# Editing a minibinder against a Mycoplasmopsis Smr/MutS family protein

The target is an Smr/MutS family protein from Mycoplasmopsis, possibly a single domain of it.

Target sequence: MKKRHVVDLHGLTVQEALSKVMLAWDDAFENYCDELQVITGKGSGALKTSVEDMLIKEGHQYYEEPDTSSFIINITDEVEEDPLDSDKYN

The starting binder, 64 residues long: SRDRARLRWLAQRVQYLERIIRNNPGLSPEGRAFYFRLYRVFDALYRAQEFVVFEEEQRERRQQ

Computed backbone of the complex, before any changes:
């Protein structure tokens, strides 16, 4: 089962929302979570657009969960790790 | 490893915030101060994580 950390951005400015996402992401690492759920809400769309722009520009794996007005971000460590390199140190 | 992935993520945060502070001429003084405080937080987290990864590498070396 995947462990999910949740952050809710409703009512925030874009600046506050982006900072909250970044801090929640670090918390998700600290708590050994596999996914970060970012609730953007259905408001003006400015939060949704700004969060998605960051995700696309930085190349993160994510999908939308429309029922919760959320992005679900994969924060596992699979892309940059070489499993054979890890074995070299053991 | 997860610790190395977190270090890379934190490095990415520090670089991103530094670029916003330096390269966003439309940023208000309040906005700049806000991003600078956030930069200091992520820089501190990055430095702490550097130590975590360094310690793990030293332990791995001793086990070889």
């Amino acid at each position: 089962m995947k462990k999910r950390h949740v952050v809710d951005l409703h009512g925030l400015t874009v600046q506050e929302a982006l900072s909250k996402v970044m801090l929640a992401w670090d918390d998700a690492f600290e708590n050994y979570c596999d996914e970060l759920q970012v609730i953007t809400g259905k408001g003006s769309g400015a939060l949704k657009t700004s969060v998605e722009d960051m995700l696309i520009k930085e190349g993160h794996q994510y999908y939308e969960e429309p029922d919760t007005s959320s992005f679900i971000i994969n924060i596992t460590d699979e892309v940059e790790e070489d499993p054979l390199d890890s074995d070299k140190y053991n | 490893s997860r610790d190395r992935a977190r270090l890379r993520w934190l490095a990415q945060r520090v670089q991103y915030l530094e670029r916003i502070i330096r390269n966003n001429p439309g940023l208000s003084p309040e906005g700049r101060a806000f991003y600078f405080r956030l930069y200091r937080v992520f820089d501190a987290l990055y430095r702490a994580q550097e130590f975590v990864v360094f310690e793990e590498e030293q332990r791995e070396r001793r086990q070889q």

The site centres on a helical stretch of the target where hydrophobic M22, L23, W25 and F29 lie beside acidic D26 and E30, with E58 nearby. From the binder's first helix, W9 rests against target M22, W25 and F29, while R6 pairs with target D26 and E30. The second helix covers target Q15, S19, M22 and L23.

All structures here are computed, and every verdict on binding is a prediction from a modelled interface, not a measurement. Each step edits the best design so far, called the reference, and is compared with it.

## Step 1: A11G

A11G, in the first helix, leaves predicted binding about the same. Neither alanine nor glycine makes a lasting contact with the target, and a new salt bridge from binder R8 to target E78 brings no evident benefit. The starting design remains the reference.

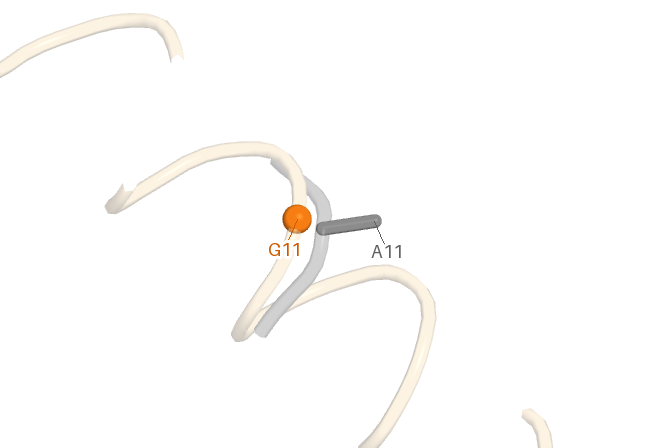
A11G, with the old side chain gray and the new one orange; target residues, blue in close-ups, are too distant to appear here. Only one of the repeated predictions is pictured each time, with dashes for its possible hydrogen bonds; some don't hold up in repeat predictions, and the text doesn't count them.

## Step 2: R13Y and F42Q

Combining R13Y in the first helix with F42Q in the second is predicted to weaken binding greatly. In the reference, binder R13 touches target M22 and pairs with E58, while binder F42 covers target M22 and L23. The variant cannot be placed reliably on the target. Losing a charge pair while making a hydrophobic contact polar is a plausible cause, but the two effects cannot be separated. Both edits are dropped.

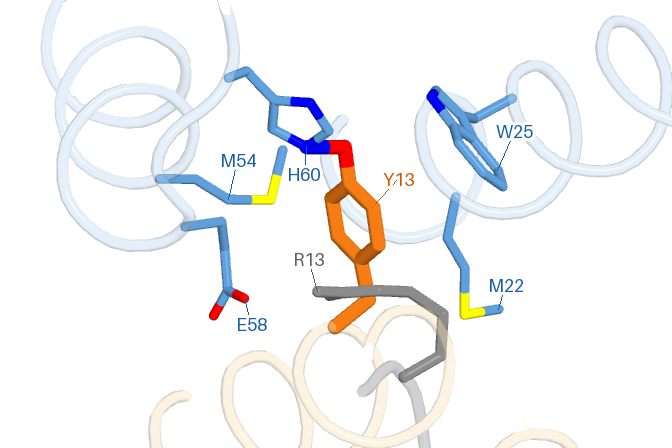
R13Y among target M22, W25, M54, E58 and H60.

## Step 3: W9F and L45R

With W9F and L45R, the design ranks far higher. The smaller ring at binder position 9 keeps target W25 and trades M22 and F29 for H60 and T76. On the second helix, L45 only grazes target D26, whereas R45 forms a salt bridge with it. Binder Q12 also gains contact with target E58.

Arginine seems a better neighbour than leucine for this acidic patch, although the new ring may matter too. Both edits enter the reference.

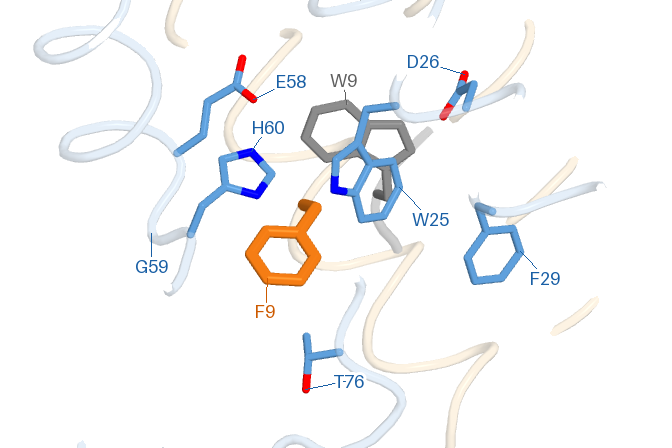
W9F with target W25, D26, F29, E58, H60 and T76.

## Step 4: R8N

R8N makes no appreciable difference to the ranking. Binder R8, in the first helix, leans on target V79, and the shorter asparagine finds no regular partner. That contact therefore appears to contribute little. The reference keeps R8.

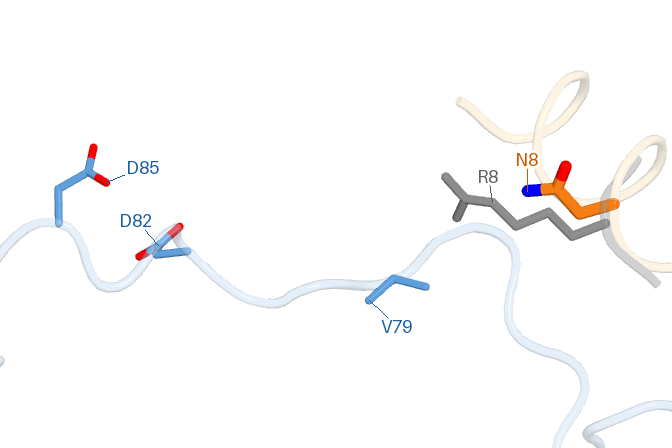
R8N near target V79, D82 and D85.

## Step 5: R13S

R13S is predicted to strengthen binding. The arginine lies against target M22 and E58, with a hydrogen bond to the M22 backbone and a salt bridge to E58. Serine merely brushes M22. Meanwhile, binder R2 gains hydrogen bonds to the backbone of target A28 and C33, and binder A5 meets target F29.

A small residue may let the first helix settle more comfortably, which would outweigh the lost salt bridge. S13 is carried forward.

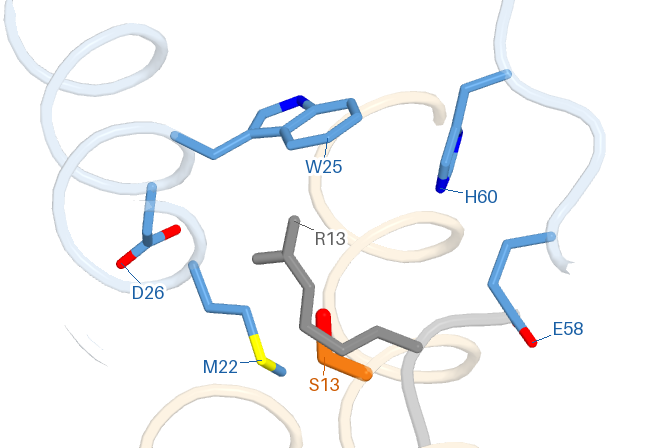
R13S with target M22, W25, D26, E58 and H60.

## Step 6: L17A and R45A

The design carrying L17A and R45A is far less likely to bind, by the model. In the reference, binder L17 touches target M22 and binder R45 pairs with target D26. Alanine is probably too short for the first job and lacks the charge for the second. No dependable bound arrangement emerges, and either loss could be responsible. Neither edit is kept.

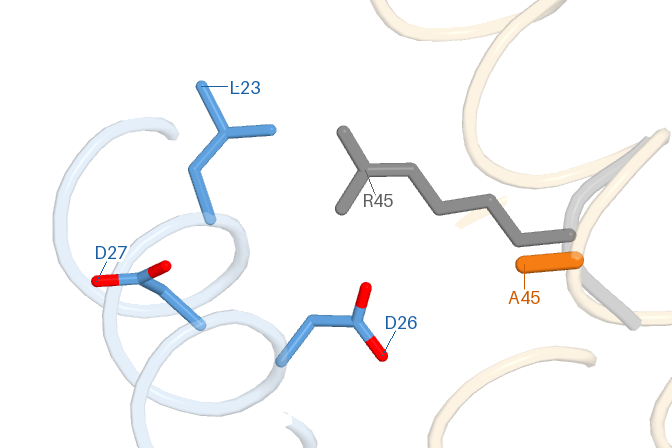
R45A beside target L23, D26 and D27.

## Step 7: V14A and F42M

Together, V14A and F42M give a design predicted to bind more tightly. Binder V14 has no consistent partner, but A14 sits against Y89 in the target's C-terminal tail. Binder A11 also meets Y89, and binder R8 reaches target L84 and the backbone of D82. On the second helix, M42 retains the phenylalanine's contact with target M22 and gives up L23.

Alanine may make room for the tail, and flexible methionine may fit well against M22, but neither edit is tested alone. Both join the reference.

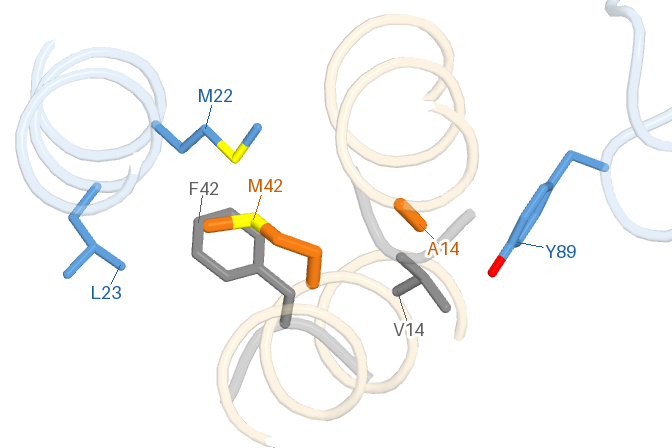
F42M and V14A with target M22, L23 and Y89.

## Step 8: S13D

S13D ranks about level with the reference. Like serine, aspartate touches target M22, though it also brings a negative charge close to target E58. That this is tolerated suggests that a short side chain matters more here than charge does. S13 stays.

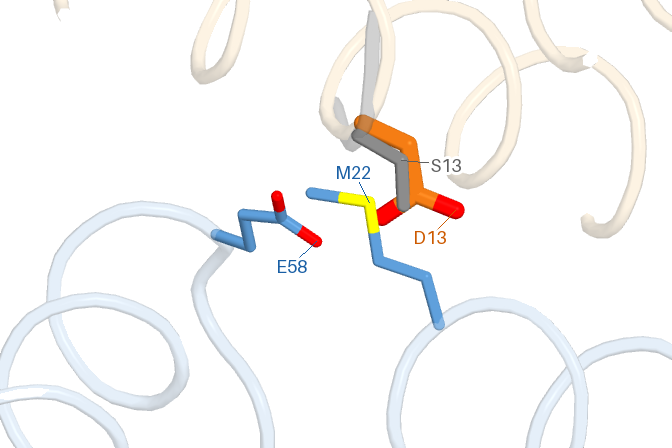
S13D beside target M22 and E58.

## Step 9: R2Y and R19F

Introducing R2Y and R19F, at opposite ends of the first helix, leaves predicted binding essentially unchanged. Binder Y2 preserves the arginine's contacts with target F29, Y32 and C33, adding T76 and hydrogen bonds to the backbone of A28 and F29. Binder F19 exchanges salt bridges with target E58 and D85 for packing against K57 and L84. Gains and losses may cancel, or both may be small. Neither edit is adopted.

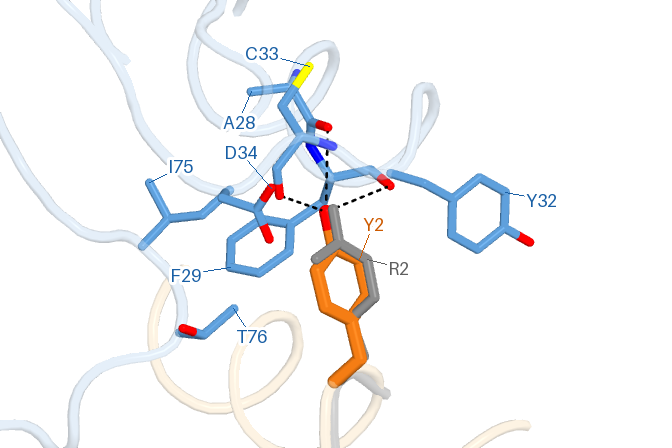
R2Y with target A28, F29, Y32, C33 and T76.

## Step 10: R19P and F34I

With R19P and F34I, the design is about as likely to bind as the reference, by the model. Proline gives up the salt bridges to target E58 and D85. On the second helix, I34 keeps target Q15 and swaps S19 for E16. Proline usually disturbs helices, so its position near the end of this one may explain the tolerance. The reference is unchanged.

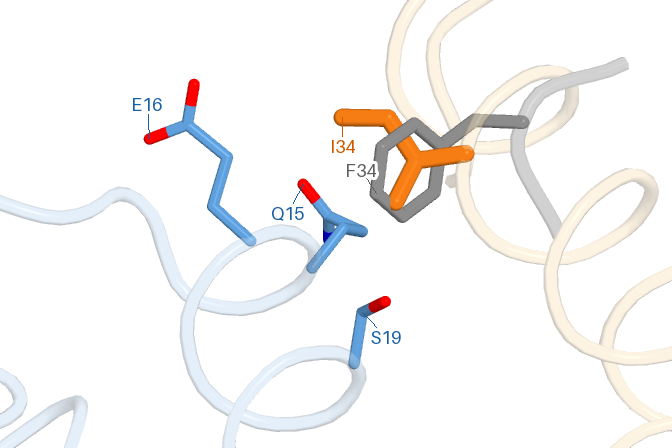
F34I with target Q15, E16 and S19.

## Step 11: A14D and L17F

The first-helix pair A14D and L17F is predicted to weaken binding sharply. In the reference, binder A14 lies against target Y89 and binder L17 against target M22. A charge beside the tyrosine ring or extra bulk beside the methionine could spoil the fit, but the variant's placement is too uncertain to tell. Both edits are discarded.

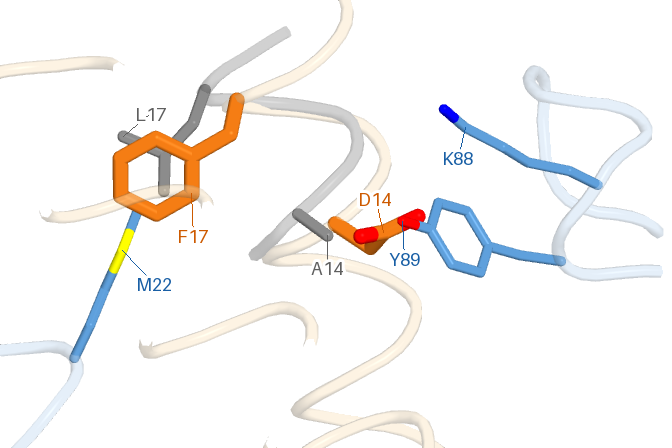
L17F and A14D laid onto the earlier design's pose, with target M22, K88 and Y89.

## Step 12: R6D and R45H

R6D with R45H ranks far lower. In the reference, both arginines pair with target D26, and binder R6 also engages target E30 and F29. The variant docks differently: D6 has no stable partner, and H45 lies by target S19, with a backbone hydrogen bond to target Q15. Removing two positive charges and adding a negative one probably turns the binder away from the acidic patch. The reference keeps both arginines.

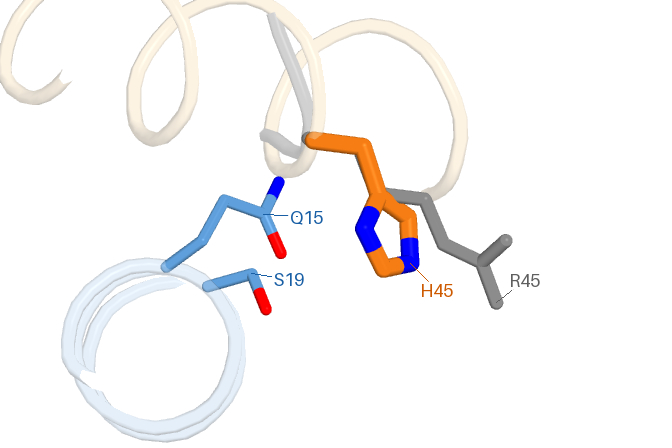
R45H near target Q15 and S19, with the old binder laid onto the new pose.

## Step 13: A11N and R19E

After A11N and R19E, the design is predicted to bind more weakly. Binder position 11 loses target Y89, position 19 loses target E58 and D85, and binder R8 lets go of target D82 and L84 as the pose shifts.

Steps 9 and 10 lose the same salt bridges without a net penalty, so repulsion of the new glutamate or disturbance of the tail by asparagine seems a likelier cause. The tolerance of glycine in step 1 predates the Y89 contact. Neither edit is retained.

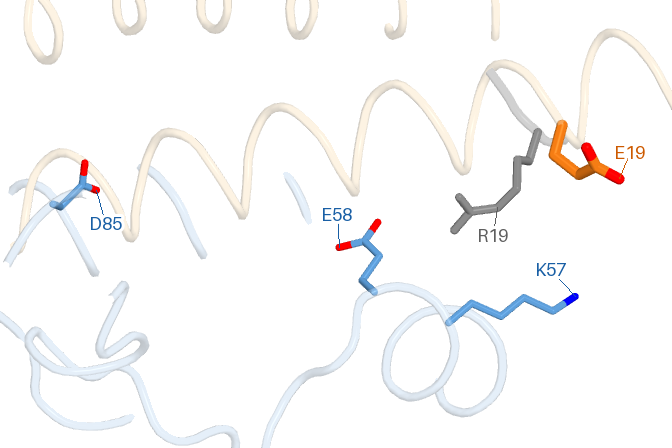
R19E with target K57, E58 and D85.

## Step 14: L38F

L38F has no clear effect on predicted binding. On the second helix, leucine touches target S19, while phenylalanine extends to M22 and L23 as well. Binder S1 and R2 also pick up target D77. The contacts do not explain why these additions bring no gain, and L38 stays.

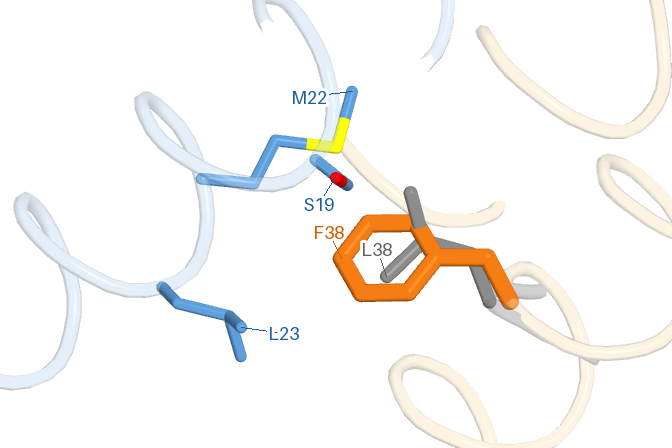
L38F against target S19, M22 and L23.

## Step 15: R6Y

R6Y alone makes the design far less likely to bind, by the model. Tyrosine still touches target F29 and hydrogen bonds to D26, but the salt bridges to D26 and E30 disappear. Binder F9 also loses target F29. This single edit isolates position 6 and suggests that packing and a neutral hydrogen bond cannot replace its positive charge. R6 is kept.

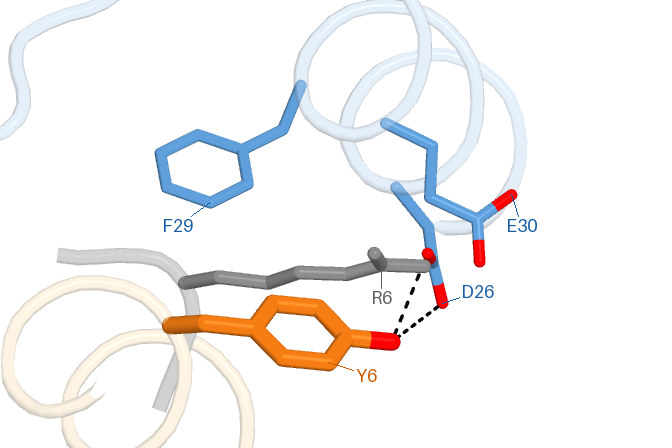
R6Y with target D26, F29 and E30.

## Step 16: R2L and Y16V

R2L and Y16V together are predicted to weaken binding by a wide margin. Binder L2 keeps target F29 and adds D77, but loses Y32 and the hydrogen bond to the C33 backbone. Binder Y16 spans target M54, K57 and E58 and hydrogen bonds to D53, whereas valine touches only M22. Both replacements are shorter and lack side-chain hydrogen bonding groups, so either could account for the drop. Neither is carried forward.

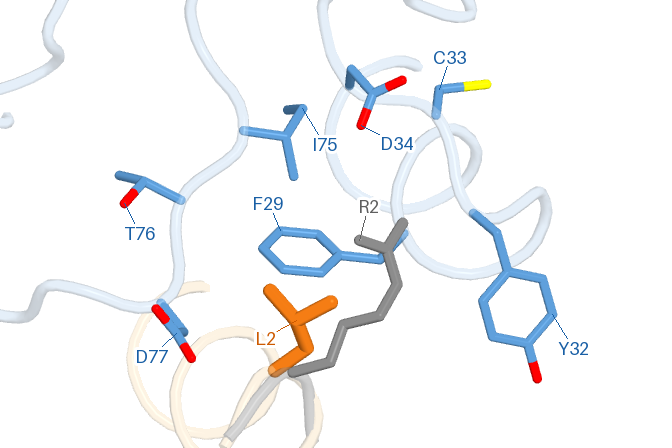
R2L with target F29, Y32, C33 and D77.

## What this target wants from a binder

The best design is the reference from step 7. It carries W9F, R13S, V14A, F42M and L45R, and is predicted to bind far more tightly than the start.

Final sequence: SRDRARLRFLAQSAQYLERIIRNNPGLSPEGRAFYFRLYRVMDARYRAQEFVVFEEEQRERRQQ

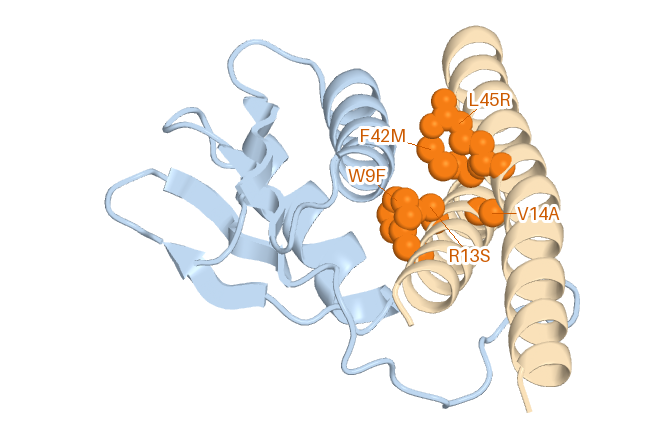
The final complex, with the target pale blue, the binder pale orange and the side chains that differ from the start as orange spheres.

The predictions favor positive charge facing target D26 and E30. The evidence is clearest for binder R6, while R45 is supported only by paired edits. Beside these charges, they favor hydrophobic side chains: binder F9 against target M22, W25 and F29, and binder L17 and M42 around M22. Binder Y16 and R2 extend the interface with packing and hydrogen bonds, although their individual worth is unresolved.

The predictions also favor a short side chain at binder position 13, and appear to favor alanines at 11 and 14, where target Y89 rests. Binder positions 8, 19, 34 and 38 accept some substitutions without gain.

They argue against removing the charge of R6 and, less certainly because the edits come in pairs, against a polar residue at binder position 42, acids at 14 or 19, an aromatic ring at 13, shrinking Y16 or resizing L17. Extra contacts alone do not ensure tighter predicted binding.